# Nanobody design review: a Pseudomonadota cupin target

The target was the (S)-ureidoglycine aminohydrolase cupin domain-containing protein from Pseudomonadota.

Target sequence, possibly a single domain of the protein: MTRETILKFGTVEHADAGDLAGWIVVEGRPTMQTAVQHTTADGKVLSGTWRATPGTYHATYTDYEFVHMIAGRIIITPDGGTPVEVGPGDAFVVEADFKGTWKIIEPVTKHFVVRVG

Starting nanobody, numbered sequentially rather than by an antibody scheme: DVQLVESGGGLVQPGGSLRLSCAASGFTFDGYSMGWFRQAPGKEREFIGAIRLDSGKTYYAVSEKGRFTISRDNSKNTLYLQMNSLRPEDTAVYYCAAAKGGRYISDHEGYYTYWGQGTLVTVSS

Folding the sequences together gives this model.
Amino acid sequence: MTRETILKFGTVEHADAGDLAGWIVVEGRPTMQTAVQHTTADGKVLSGTWRATPGTYHATYTDYEFVHMIAGRIIITPDGGTPVEVGPGDAFVVEADFKGTWKIIEPVTKHFVVRVG
Amino acid sequence: DVQLVESGGGLVQPGGSLRLSCAASGFTFDGYSMGWFRQAPGKEREFIGAIRLDSGKTYYAVSEKGRFTISRDNSKNTLYLQMNSLRPEDTAVYYCAAAKGGRYISDHEGYYTYWGQGTLVTVSS
């Protein structure tokens, strides 16, 4: 059977609720949902959709992440560093050694790609 | 010396229940997300569900329809799969698997680094 080589992300019907490992609430009552919509054959690259509600998390990364913002507004501040604001249409990378805060100002939807391992 | 050893498999009648265990050694168990997979005769290995390292949050394949429950006991380095309302279609070798870090959960077997040898579950009259 021939495997699909173009996979469109459709409506997210099934998302996992609960905070990702390494994310700790530091302000407000934010929540998040994560849907992994594709995993490469070797299991090392994951892509999908992430949503979050207003509040602030401190995040500790262990994996490289590419992000394309669909909706929302976030101020991302590396520990000891300069805040970066991102909004709809922005694309950015979070390096695998990132530690810092994600202040979610408006409800967020983003597509992401993560390389694990 | 990483080892994952499944146990608790066997023969069970349709409608019955069975609890599988996966004993882990050789790594820091609470630093890993854990998953269950199964492989029926002549089929590809399929994801059953997983449990995160930090919160114990569980994820299940939609096809299992709420009959299976995954849990873990970090003090005993043990992962569990409770299976209820078993059907002949559940006949398979059941595998536990471990993925370091586990910030994300994936249903793809390549995500998992360590694997057990499997335990056979047969559902038959």

Every structure here was predicted, and every binding outcome was computed from those models rather than measured.

## Step 1: L53R

The CDR2 mutation L53R was predicted to bind more tightly than the starting design. Leu53 had no consistent contact with the target, and Arg53 only grazed target Ala21, so the local contacts did little to explain the gain. Further away, binder Tyr104 gained a hydrogen bond to target Glu65 and lost contact with target Leu46, which may point to a shift in how CDR3 sat. This design became the reference, the best so far and the basis for further mutations.

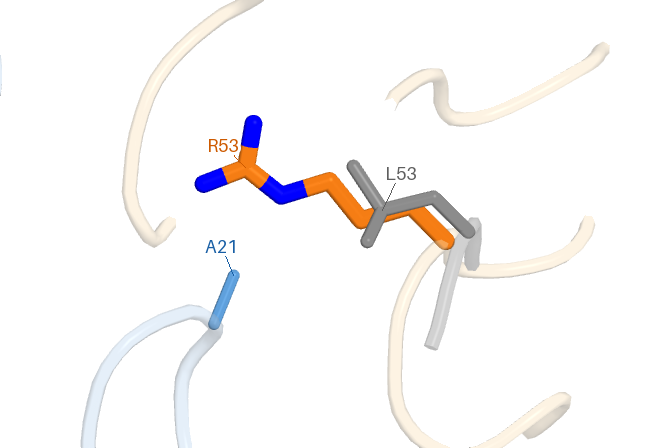
L53R beside target Ala21, with the old side chain in gray, the new one in orange and the target in blue. Only one of the repeated predictions is pictured each time, with dashes for its possible hydrogen bonds; the text goes by what most predictions agree on, which may be fewer bonds.

## Step 2: Y111S

Predicted affinity was lower with Y111S in CDR3. In the reference, Tyr111 lay against target Leu46, whereas the serine variant could not be placed on the target with confidence. A small polar side chain probably could not cover this hydrophobic surface as the ring had. Tyr111 was kept.

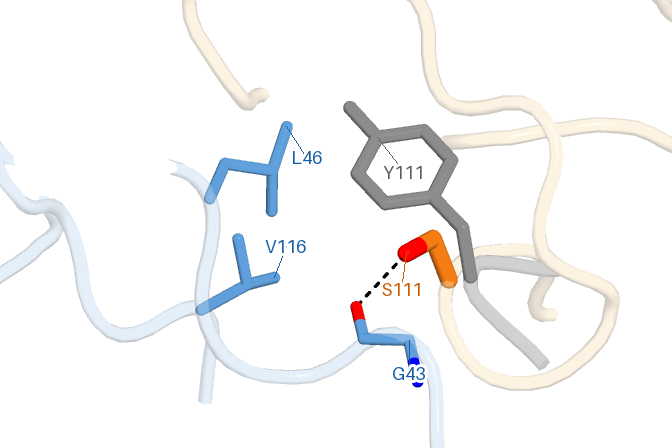
Y111S with target Gly43, Leu46 and Val116.

## Step 3: Y104F

Y104F, also in CDR3, was predicted to be harmless, leaving binding about the same. Tyr104 sat among target Leu20, Thr34, Val36, Phe112 and Val114 and hydrogen-bonded to target Glu65. Phenylalanine lost that bond but kept the packing and added target Leu46.

Other contacts were traded: binder Gly110, for example, gained a backbone hydrogen bond to target Lys44, while binder Ser106 lost its bond to target Thr39. The even result suggested that the ring mattered more than the hydroxyl on this largely nonpolar patch. The reference did not change.

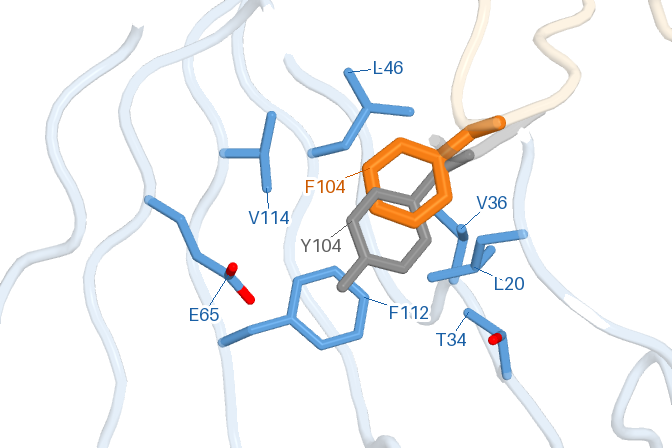
Y104F among target Leu20, Thr34, Val36, Leu46, Glu65, Phe112 and Val114.

## Step 4: G110N

The modelled interaction got stronger with G110N in CDR3. Gly110 had only brushed target Asp42 and Gly43, while Asn110 formed a hydrogen bond to the backbone of Ala41 in the same target loop. A short amide suits exposed backbone groups, which plausibly accounted for the gain, although binder Tyr59 also picked up a hydrogen bond to target His14. G110N joined L53R in the reference.

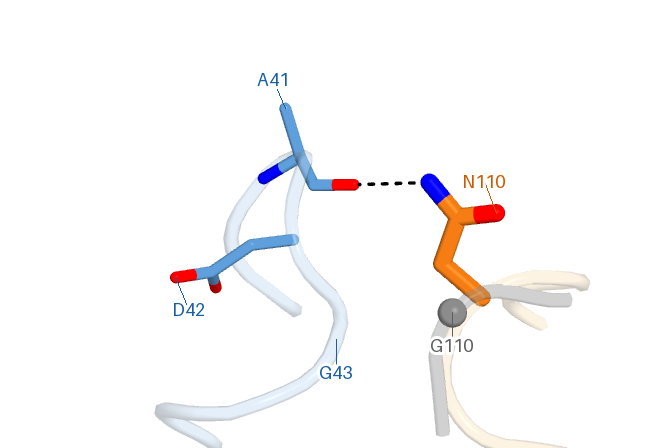
G110N next to target Ala41, Asp42 and Gly43.

## Step 5: H108T

The CDR3 variant H108T was predicted to bind worse. His108 had rested against target Thr39, and with threonine there was no reliable model of the complex. The shorter, branched side chain may have been unable to reach the surface that the imidazole ring covered. The mutation was dropped.

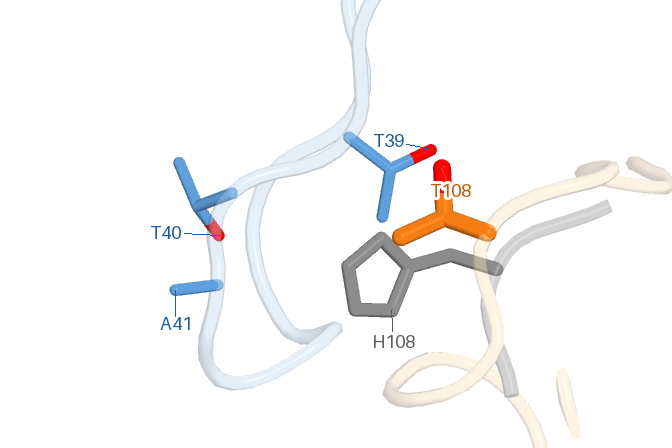
H108T with target Thr39, Thr40 and Ala41.

## Step 6: H108N

With H108N at the same position, predicted affinity was far lower. Again the binding geometry was too uncertain to show what became of the contact with target Thr39. Asparagine can mimic some of histidine's hydrogen bonding but has no ring, so this step and the previous one suggested that polarity alone was not enough. His108 stayed.

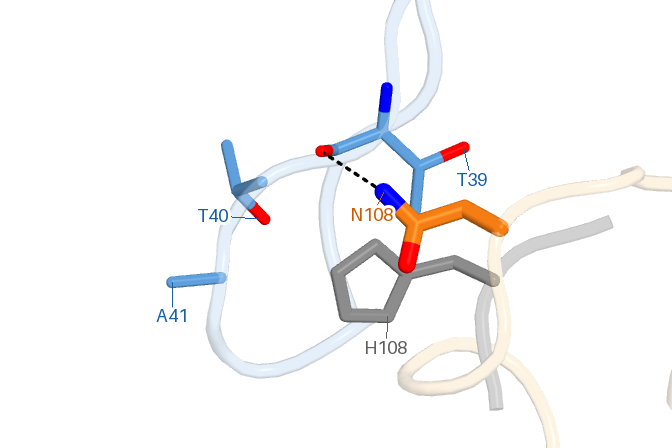
H108N with target Thr39, Thr40 and Ala41.

## Step 7: S55H and H108T

Combining S55H in CDR2 with H108T in CDR3 was predicted to be very harmful. In the reference, Ser55 made only glancing contact with target Asp19 and His108 leaned on target Thr39. The double mutant had no dependable placement. Its loss exceeded that of H108T alone against the same reference, hinting that the bulkier His55 added a cost, though S55H was never tried by itself. Neither mutation was kept.

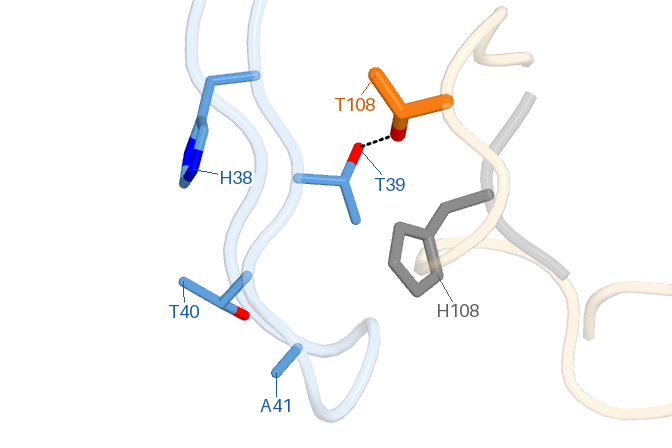
H108T near target His38, Thr39, Thr40 and Ala41.

## Step 8: Y59K

Y59K in CDR2 made the modelled interaction much weaker. Tyr59 had packed against target His14 and Asp16 and hydrogen-bonded to His14. Lysine could in principle pair with the aspartate, but no trustworthy bound arrangement emerged. A flexible charged chain was probably a poor substitute for a flat ring against this target loop. The reference retained Tyr59.

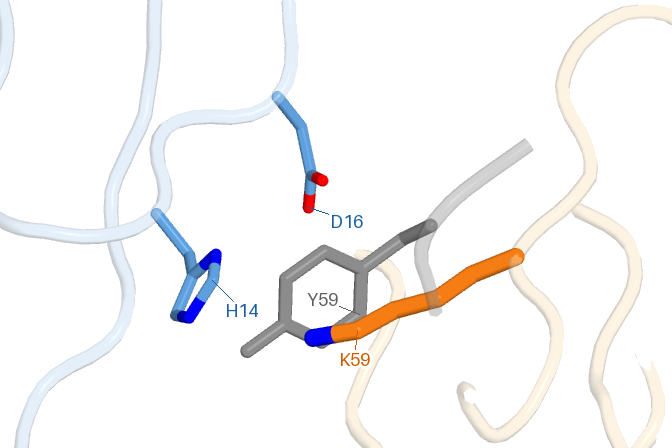
Y59K beside target His14 and Asp16.

## Step 9: R103Q

The design carrying R103Q in CDR3 was predicted to bind better. Arg103 had contacted target Leu20, Trp23 and Tyr61, with a hydrogen bond to the Asp63 backbone and a salt bridge to Glu65. Gln103 gave up Trp23 and the salt bridge, kept the rest and added a backbone-to-backbone hydrogen bond with target Ala21. Elsewhere, binder Tyr111 gained contact with target Val116, while binder Tyr59 lost its bond to target His14 and its packing against Asp16.

The salt bridge thus appeared dispensable, perhaps because a smaller polar side chain let the backbones meet more favorably. R103Q was carried forward.

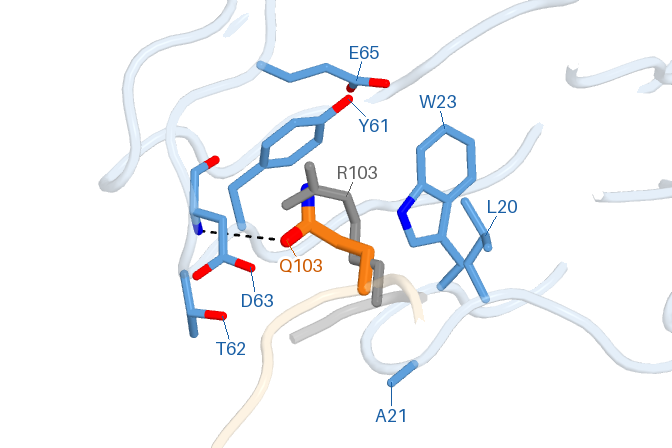
R103Q among target Leu20, Ala21, Trp23, Tyr61, Asp63 and Glu65.

## Step 10: D54E and Y111L

Together, D54E in CDR2 and Y111L in CDR3 gave a design predicted to bind far more weakly. Glu54 preserved the hydrogen bond to the backbone of target Gly22 but lost the aspartate's packing against Ala21. Leu111 touched target Leu46 and Val116, as tyrosine had.

Nearby in CDR3, Ser106 lost its hold on target Thr39 and Leu46, and His108 left target Ala41, although in CDR2 Tyr59 regained target Asp16. These modest-looking substitutions may have unsettled their neighbors, but their effects could not be separated. Both were discarded.

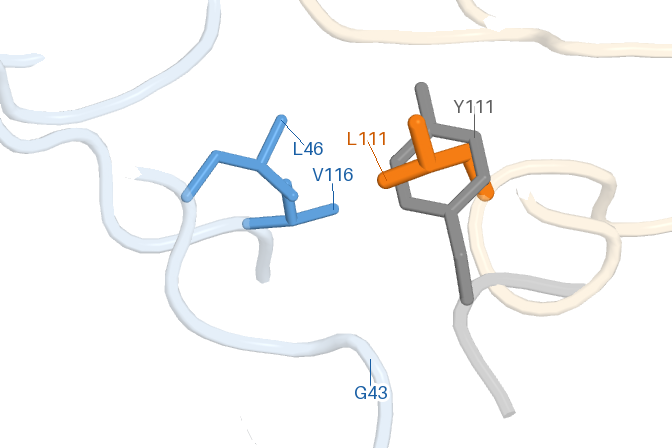
Y111L with target Gly43, Leu46 and Val116.

## Step 11: R52Y and K57H

Predicted affinity was higher with the CDR2 pair R52Y and K57H. Arg52 had merely skimmed target Gly18, Asp19 and Ala21, and Lys57 had scarcely reached Gly18. Both new residues hydrogen-bonded to target Asp16, with Tyr52 lying against Ala21 and His57 against Gly18. Binder Tyr59 also regained contact with Asp16, and the backbone of framework Tyr60 bonded to target His14.

Polar rings seemed to fit this loop better than long cationic chains, despite its aspartates. The credit belonged to the pair, and both entered the reference.

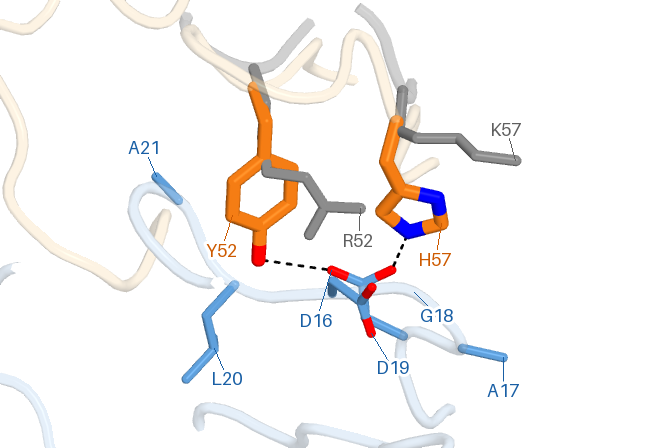
R52Y and K57H along the target stretch from Asp16 to Ala21.

## Step 12: Y52M and Q103F

Y52M in CDR2 with Q103F in CDR3 was predicted to be harmful. Met52 lost the hydrogen bond to target Asp16 and only lightly touched Asp19, Leu20 and Ala21. Phe103 spread over target Leu20, Ala21, Trp23, Tyr61 and Glu65 but lacked the bonds that Gln103 made to the backbones of Ala21, Thr62 and Asp63. Binder Tyr60 also lost its bond to target His14. Broader packing apparently did not repay the missing hydrogen bonds, though neither mutation was isolated. The reference stood.

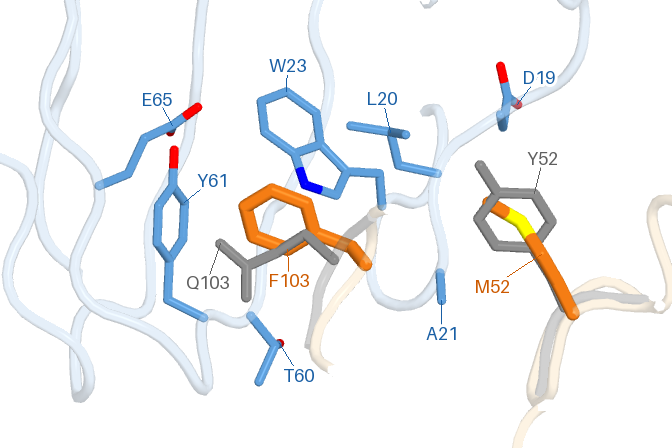
Q103F and Y52M with target Asp19, Leu20, Ala21, Trp23, Tyr61 and Glu65.

## Step 13: H57K and Y104I

The modelled interaction got far weaker when the CDR2 reversion H57K accompanied Y104I in CDR3. Lys57 still met target Gly18 but no longer bonded to Asp16. Ile104 kept target Leu20, Thr34 and Phe112 and added Leu46, while losing Val114 and the hydrogen bonds to Glu65 and Lys110. Binder Arg53, Asp54 and Tyr59 lost contacts too. Since phenylalanine had been tolerated at 104, removing the ring was a plausible cause, but the reversion may have shared the blame. Neither was adopted.

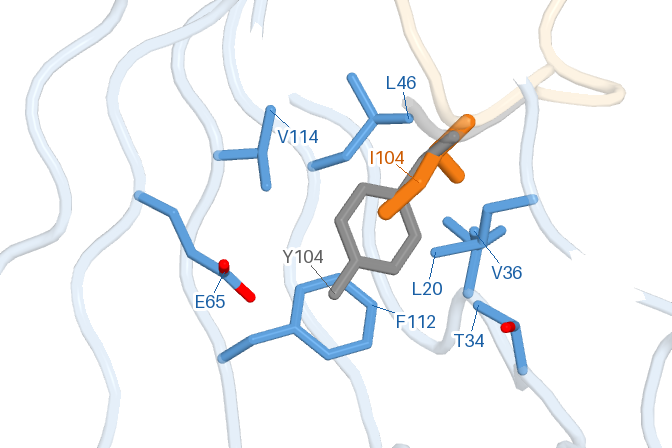
Y104I among target Leu20, Thr34, Leu46, Glu65, Phe112 and Val114.

## Step 14: R53K and Y59H

R53K and Y59H, both in CDR2, left predicted affinity essentially unchanged. Lys53 lay against target Ala21 as arginine had, and His59 kept target Asp16 but lost His14. Hydrogen bonds from binder Tyr52 to Asp16 and binder Tyr60 to His14 disappeared, while binder Ser55 and His57 bonded to the target backbone at Asp19 and Ala17, respectively. These exchanges may have balanced out, and the contrast with Y59K was consistent with a preference for a ring at 59. The reference was left as it was.

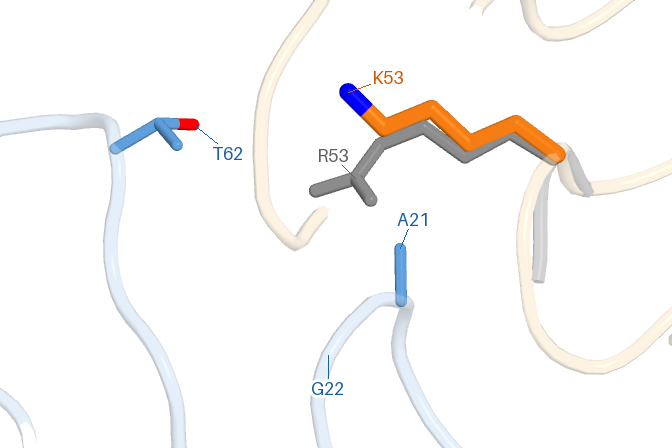
R53K near target Ala21, Gly22 and Thr62.

## Step 15: Q103P

With Q103P in CDR3, the nanobody was predicted to bind much worse. Pro103 retained contact with target Leu20 and the backbone bond with Ala21, but lost Tyr61 and the hydrogen bonds to the Thr62 and Asp63 backbones. A new contact between binder Tyr104 and target Val36 did not compensate. Proline probably lacked the reach and hydrogen-bond donors that glutamine and arginine offered, and Gln103 was retained.

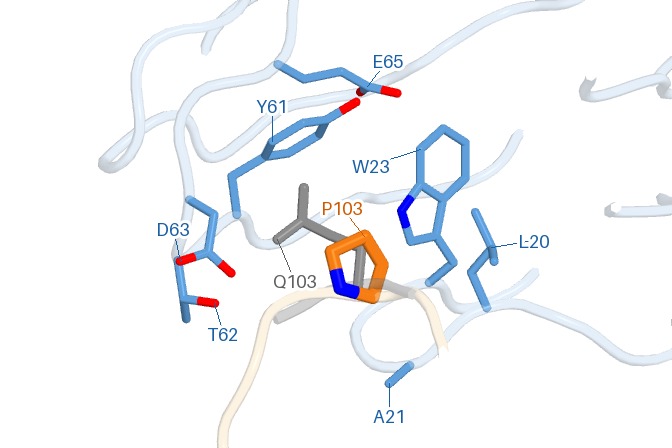
Q103P with target Leu20, Ala21, Tyr61, Thr62 and Asp63.

## The final design

The best design was the reference from step 11, carrying R52Y, L53R, K57H, R103Q and G110N. It was predicted to bind far more tightly than the start, and its interface was modelled with confidence.

Final sequence: DVQLVESGGGLVQPGGSLRLSCAASGFTFDGYSMGWFRQAPGKEREFIGAIYRDSGHTYYAVSEKGRFTISRDNSKNTLYLQMNSLRPEDTAVYYCAAAKGGQYISDHENYYTYWGQGTLVTVSS

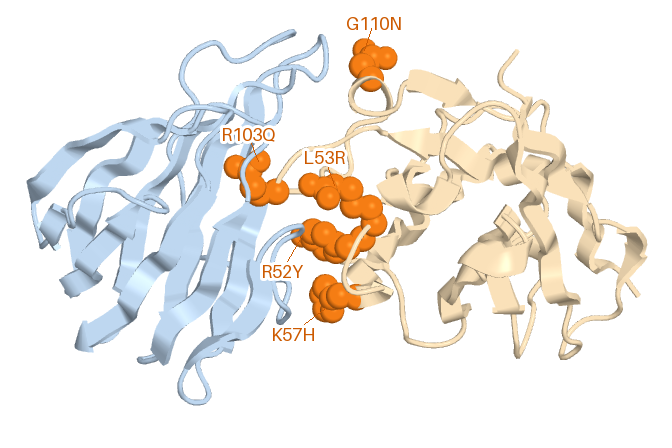
The final complex, with the target in pale blue, the binder in pale orange and the side chains that differ from the start as orange spheres.

## What this target wants from a binder

In CDR3, the predictions favored an aromatic ring at 104, tyrosine or phenylalanine, against target Leu20, Phe112 and Val114. At 103 they preferred glutamine, a neutral donor that reached the target backbone at Thr62 and Asp63. Binder Ser106, His108 and Asn110 engaged the target from Thr39 to Asp42, while Tyr111 covered target Leu46 and Val116.

In CDR2, they favored polar rings at 52, 57 and 59 around target Asp16. Arginine suited position 53 beside target Ala21, with lysine tolerated alongside Y59H, and binder Asp54 bonded to the backbone of target Gly22.

The predictions argued against small polar replacements at 108 and 111, lysine at 59 and proline at 103. Met52, Glu54, His55, Lys57, Phe103, Ile104 and Leu111 also warranted caution, although the evidence against each came only from paired mutations.